# A nanobody against a helical face of ribosomal protein bS16

An aspartate stands out at this site on the small ribosomal subunit protein bS16 from Sandaracinaceae, placing a negative charge beside a largely nonpolar helical surface. All structures and effects described here were computed, and none has been confirmed by experiment.

Target sequence: MVKIRLARAGSKKRPFYHIVVTDKQNARDGRFIEQIGLYDPSKPDADARVDQDRMAYWVGVGAQVSPRVLKVSRAAAGAQAQA

Starting nanobody: QVKLQESGGGLVQPGESLTLSCAVSVRDFSYYVLGWYRQAPGKQREMVASINTRGRTYYLDSVKGRFTVSRDNTKNTVKLQMNSLKPEDTAIYYCNAIWIYEGEIYQYWGQGTQVTVSS

Predicted complex (target, then binder):
């Protein structure tokens, strides 16, 4: 089962998140199929980077998108019709 | 009421060509990632080709060099040119449109068009 989720990265004092595509089987090992974005919670959510084209590709092949990623995607300036 | 309507399927001989077309009745068509998927009997549906909002394409390895996906944002259509068809390309072909906007996933499928390549 393929999922799109936040994966913690950075340091303990300054954590941030990668938005990653994972197989449920491998998620506990920190492995992922593809990184499609970045989310830094210390900055405005609109600064998050989400590759909407890659997210749409994975949704089309059956990936489940976590609620946290959907929320970040809503806020992100990287939804780029805005280019 | 979004509607995706495939056309252009049929029965052909190996080596022949077909062009599939999908009319997509959505507002804001240019924001959708479009794709062609296929499902042969007894197999899972697989992505054959996709084209993103900027025109970048992706192809299944077994169809690269034979199939070409394109979009026309003025006519709200996505097409799949299928050249050098092989019996293993026999399947129902589905059009797909996906837009992820404001925390929502807008995904739509067509009903499919049969492509049969005689063996």
């Amino acid at each position: 089962m393929v999922k799109i989720r936040l994966a913690r990265a950075g340091s303990k004092k300054r954590p941030f998140y990668h938005i990653v595509v994972t197989d449920k089987q491998n998620a506990r090992d920190g492995r992922f199929i593809e990184q499609i974005g970045l989310y830094d919670p210390s900055k405005p959510d609109a600064d998050a980077r989400v590759d909407q084209d890659r997210m749409a590709y994975w949704v089309g092949v059956g990936a489940q998108v976590s609620p946290r990623v959907l929320k970040v995607s809503r806020a992100a300036a990287g939804a780029q019709a805005q280019a | 009421q979004v509607k995706l309507q495939e056309s252009g399927g049929g029965l052909v001989q190996p080596g022949e060509s077909l062009t599939l077309s999908c009319a997509v009745s959505v507002r804001d068509f240019s924001y959708y990632v479009l794709g062609w998927y296929r499902q042969a009997p007894g197999k899972q549906r697989e992505m054959v080709a996709s084209i993103n909002t900027r025109g970048r394409t992706y192809y299944l390895d077994s169809v690269k060099g034979r199939f070409t996906v394109s979009r026309d944002n003025t006519k709200n259509t996505v097409k799949l040119q299928m050249n050098s068809l092989k019996p293993e390309d026999t399947a129902i072909y589905y059009c797909n449109a996906i837009w992820i906007y404001e925390g929502e996933i807008y995904q739509y499928w067509g009903q499919g068009t049969q492509v049969t390549v005689s063996s």

Numbering is sequential along each chain and follows no antibody scheme. Mutations always refer to the binder.

In the starting model, binder N52 and T53 hydrogen-bonded to that aspartate, target D53, and binder R54 formed a salt bridge with it. Binder V33 rested against target D53 and A56. From CDR3, I98, I100 and I105 covered target M55, A56, V59, V65 and L70, while framework residues Y37 and M47 met target Y57, G60 and V61.

## The CDR2 flank and the CDR3 isoleucines

Round 1 introduced S50D and Y58F at CDR2 positions that only grazed target Y57. Predicted binding was much weaker, and the complex could not be modelled reliably. An added acid near target D53 may have been unfavorable, although the lost tyrosine hydroxyl could also have mattered.

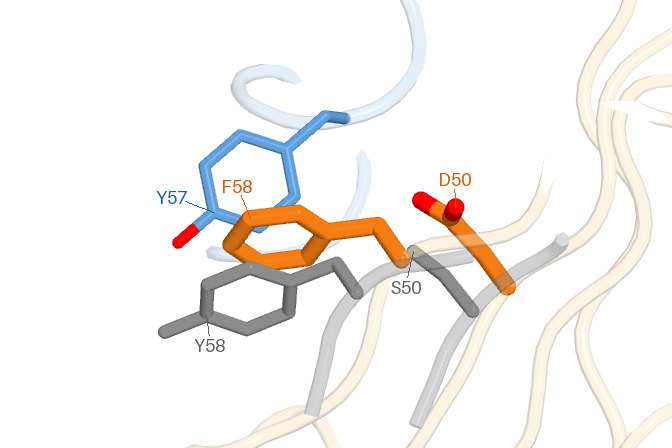
S50D and Y58F near target Y57, with old side chains in gray, new ones in orange and target residues in blue. Only one of the repeated predictions is pictured each time, with dashes for its possible hydrogen bonds; the discussion ignores those that don't recur across predictions.

In round 2, I105F replaced a side chain lying against target V59, V65 and L70, and Q107I replaced one that brushed target V59 and G60. The predicted effect was strongly negative, with no dependable binding geometry. A rigid ring may fit poorly among these aliphatic residues.

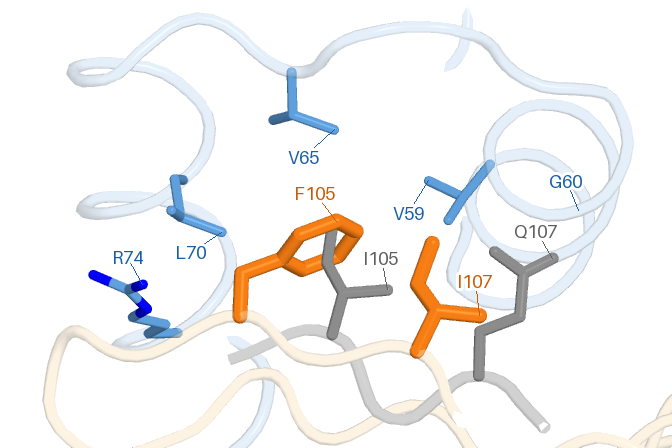
I105F and Q107I with target V59, G60, V65, L70 and R74.

Round 3 paired T53F, at a hydrogen-bond partner of target D53, with I100L, at a contact with target M55 and A56. Predicted binding fell sharply and the binder's placement became uncertain. Phenylalanine lacks threonine's hydroxyl and leucine branches differently from isoleucine, so either could have contributed.

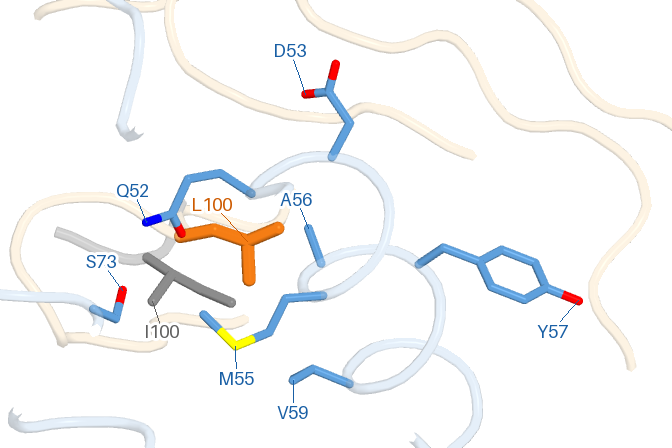
I100L, overlaid on the earlier pose, near target M55, A56 and V59.

Round 4 combined S50G, at the fringe of target Y57, with I105P, over target V59, V65 and L70. The variant was predicted to bind far more weakly and had no trustworthy pose. Proline may have shortened the nonpolar reach and distorted the loop.

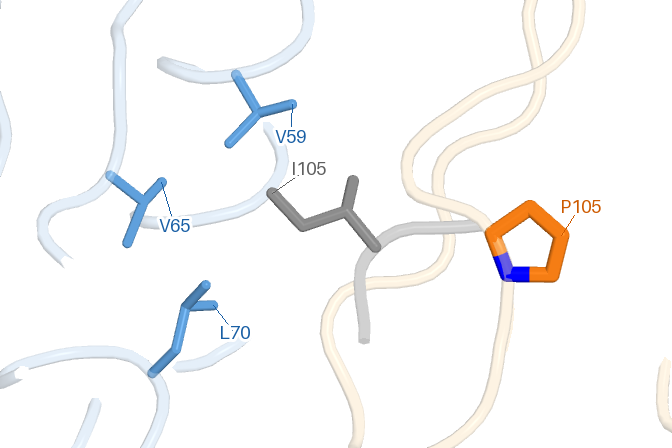
I105P, superposed on the earlier pose, with target V59, V65 and L70.

Y31W and Y58K followed in round 5. Binder Y31 had no consistent contact, and Y58 lightly touched target Y57. A large negative effect was predicted, and no reliable complex emerged. The sparse original contacts did not explain the loss.

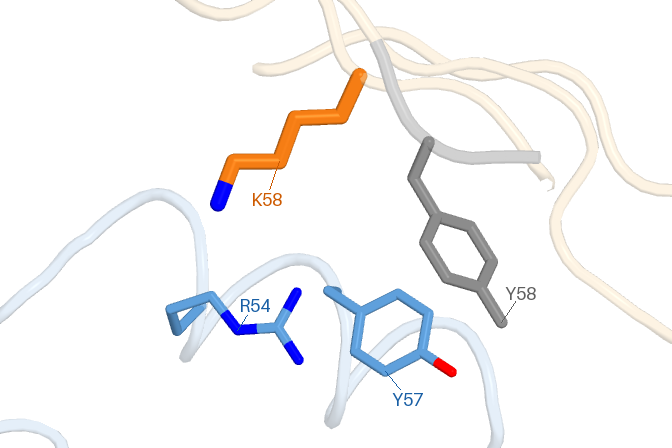
Y58K beside target R54 and Y57.

Round 6 brought together S50G, near target Y57, and I100L, against target M55 and A56. Predicted binding was weaker, again without a settled pose. Both mutations had appeared in other unfavorable pairs, but neither was tested alone.

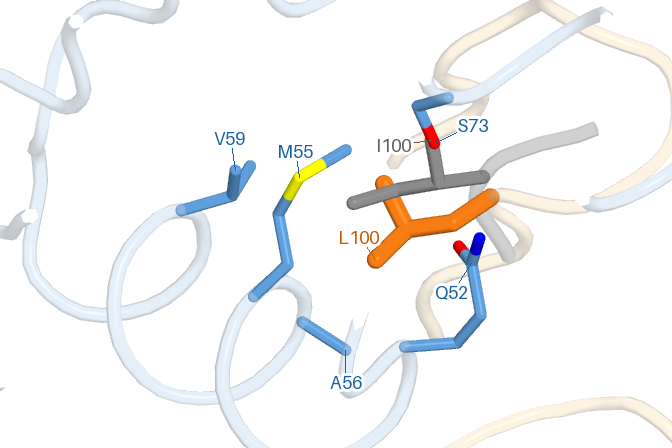
I100L with target Q52, M55, A56 and V59.

In round 7, I98E changed a contact with target A56 and V59, and I105V trimmed the one with target V59, V65 and L70. Predicted binding weakened greatly, leaving the orientation unresolved. Burying a carboxylate against nonpolar residues would be costly, and valine offers less surface. The starting design remained the running best.

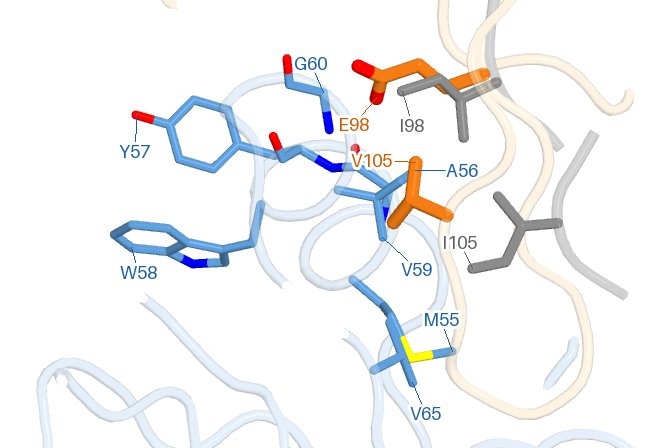
I98E and I105V, laid over the earlier pose, near target A56, V59 and V65.

## The rim and the surroundings of target D53

Round 8 introduced Y31K, at a position without persistent contact, and E102G, where the glutamate skimmed target R74. Predicted binding was stronger, and both mutations entered the running best. K31 made no lasting contact, and G102 remained marginal. Binder T53 now also leaned on target D53, while N52 lost its hydrogen bond there. The gain may have come indirectly from loop shape or overall charge.

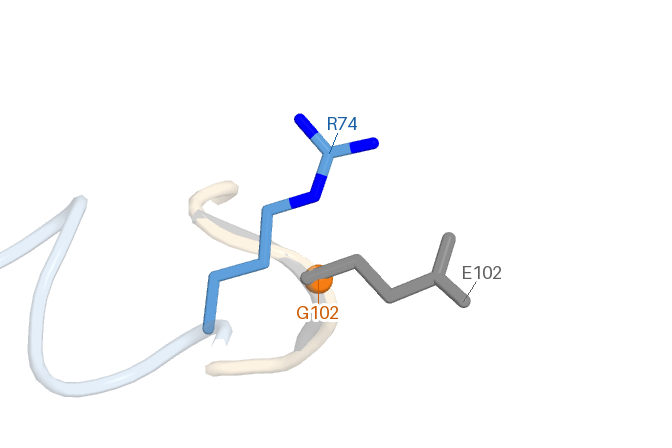
E102G near target R74.

In round 9, S50R replaced the serine grazing target Y57, and Y58W replaced a tyrosine that by then rested on it. The predicted effect was negative. Binder R50 met target Y57 and hydrogen-bonded to the backbone of target D53, but lay near the like charge of target R54. Binder W58 contacted target D53, and N52 regained its bond. However, binder V33, Y37 and M47 lost their respective interactions with target D53, the G60 backbone and V61. Added bulk and repulsion may have shifted the binder.

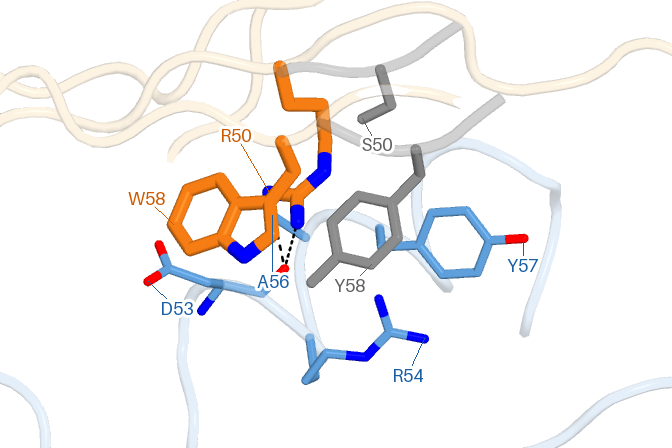
S50R and Y58W with target D53, R54, A56 and Y57.

Round 10 paired R54G with I98W. In the running best, binder R54 only brushed target D53, and I98 lay against target A56 and V59. Predicted binding was far weaker, with no credible placement. Tryptophan may have been too large for this close contact, and glycine may have loosened CDR2.

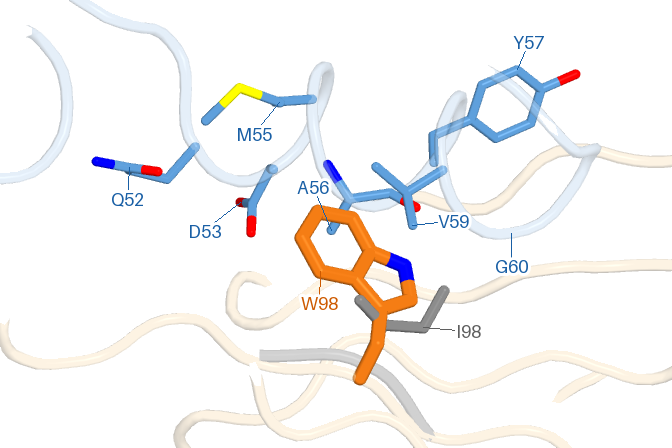
I98W, overlaid on the earlier pose, near target A56, V59 and G60.

Round 11 made the conservative mutations T53S and I98L. The threonine had bonded to and rested on target D53, and the isoleucine had touched target A56 and V59. The predicted effect was large and negative. L98 kept those partners, but S53 had no stable contact, and binder V33 left target D53. Threonine's methyl group may help hold its hydroxyl in position, though an effect of leucine was not excluded.

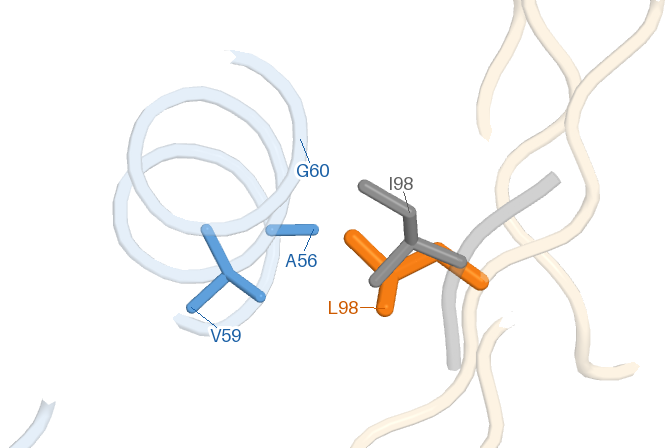
I98L against target A56, V59 and G60.

Y32W and R56K, in round 12, altered binder residues that did not consistently reach the target. Stronger binding was predicted, and both were carried forward. Neither new side chain formed a steady contact, so the contacts left the gain unexplained.

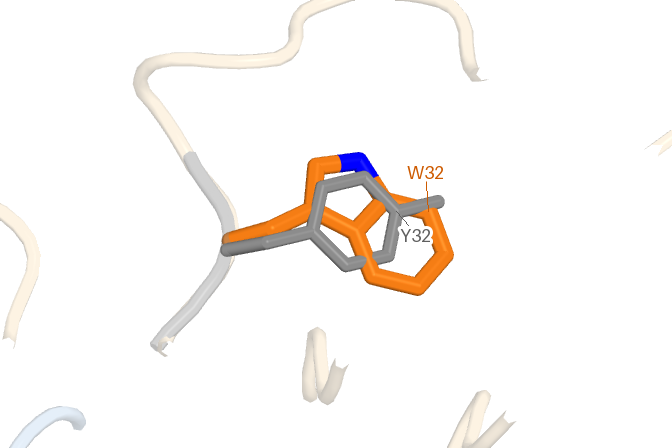
Y32W, with no target residue close enough to be drawn.

## The nonpolar patch and the CDR2 polar contacts

Round 13 combined I98V, over target A56 and V59, with Q107I, at the edge of target V59 and G60. Predicted binding dropped steeply, and the pose was poorly defined. Valine may have underfilled the contact, but Q107I had also been part of the loss in round 2.

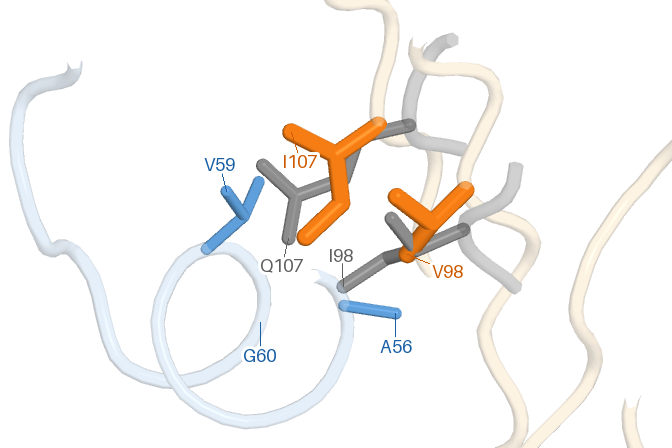
I98V and Q107I with target A56, V59 and G60.

In round 14, N52Y enlarged a residue resting on target D53, and G102E restored the glutamate near target R74. The computed effect was strongly negative. Binder Y52 touched target D53 and R54 and hydrogen-bonded to the latter, while E102 stayed peripheral. Target D53 lost its backbone hydrogen bond from binder T53 and its salt bridge with binder R54. The bond between binder Y58 and target R54 also disappeared. The new ring probably crowded this network, although the restored glutamate may have contributed.

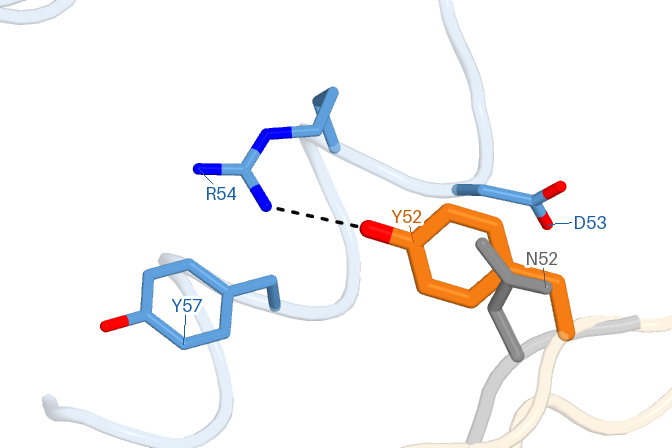
N52Y among target D53, R54 and Y57.

Round 15 introduced S50M, at the slight contact with target Y57, and I100V, against target M55 and A56. Predicted binding was essentially unchanged, and the running best was retained. V100 kept both partners. Binder M50 settled against target Y57, but binder M47 lost that contact and Y58 no longer rested on target R54, suggesting an even trade.

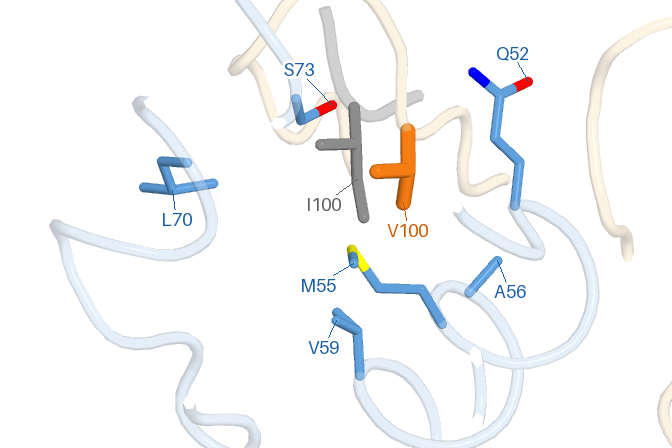
I100V near target M55, A56 and V59.

In round 16, T53A removed the hydroxyl from a residue bonded to target D53 through both backbone and side chain. I105M changed the contact with target V59, V65 and L70. The prediction was for much weaker binding. A53 disengaged, and M105 kept target V59 and V65 but missed L70. Binder N52 and Y58 formed hydrogen bonds to target D53, yet V33, Y37 and M47 lost the same interactions as in round 9. The replacement bonds apparently could not compensate.

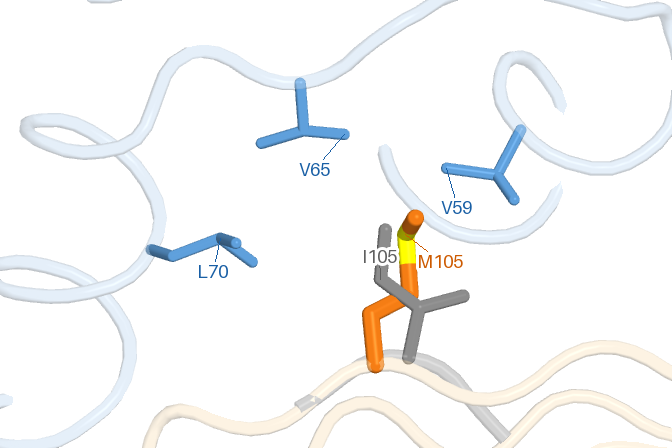
I105M with target V59, V65 and L70.

Round 17 paired T53I, at the same link to target D53, with I100V, over target M55 and A56. Again the predicted effect was strongly negative. I53 made no sustained contact, while V100 kept its partners and added target Q52. Binder N52 bonded to target D53, but the same V33, Y37 and M47 interactions were lost. Because I100V had been tolerated alongside S50M, T53I was the likelier cause: isoleucine is branched like threonine but has no hydroxyl.

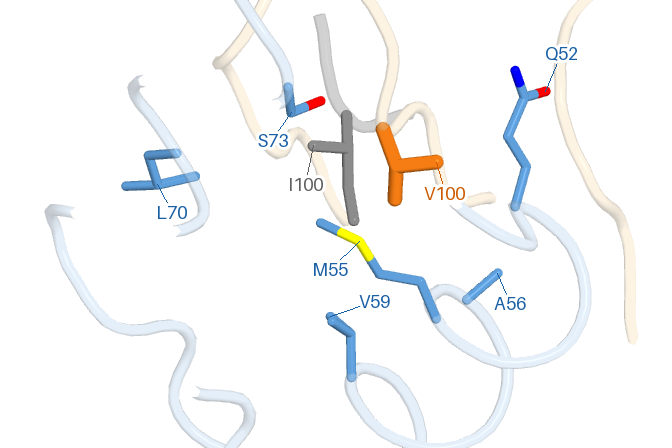
I100V with target Q52, M55, A56 and V59.

## The complete interface

The best design overall came from round 12 and carried Y31K, Y32W, R56K and E102G.

Final nanobody: QVKLQESGGGLVQPGESLTLSCAVSVRDFSKWVLGWYRQAPGKQREMVASINTRGKTYYLDSVKGRFTVSRDNTKNTVKLQMNSLKPEDTAIYYCNAIWIYGGEIYQYWGQGTQVTVSS

Its predicted binding was much stronger than that of the start, with moderate confidence in the modelled interface. All four mutations lay outside the main contacts.

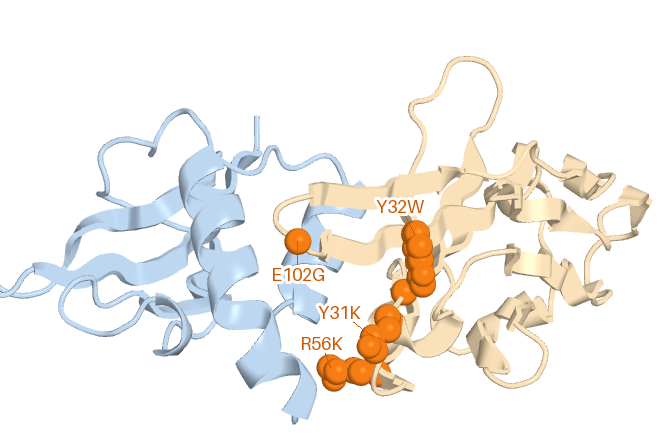
The final complex, with the target in pale blue, the binder in pale orange and the mutated side chains as orange spheres.

## What the predictions favor at this site

At target D53, the predictions favored a compact polar cluster of binder N52, the hydrogen-bonding T53 and the salt-bridging R54, with V33 alongside. Every pair that replaced the threonine, even with serine, weakened predicted binding greatly.

Across target M55, A56, V59, V65 and L70, they favored branched aliphatic side chains: isoleucine at binder positions 98 and 105, and isoleucine or possibly valine at 100. Beside these, binder Y37 bonded to the target G60 backbone, M47 covered target Y57 and V61, and Y58 engaged target R54 and Y57.

Because mutations came in pairs, individual preferences remain inferences. The predictions argued against charge, proline or aromatic rings in place of the CDR3 isoleucines, charge at binder position 50, and bulk at 52. They favored preserving these central contacts and varying the loop positions around them.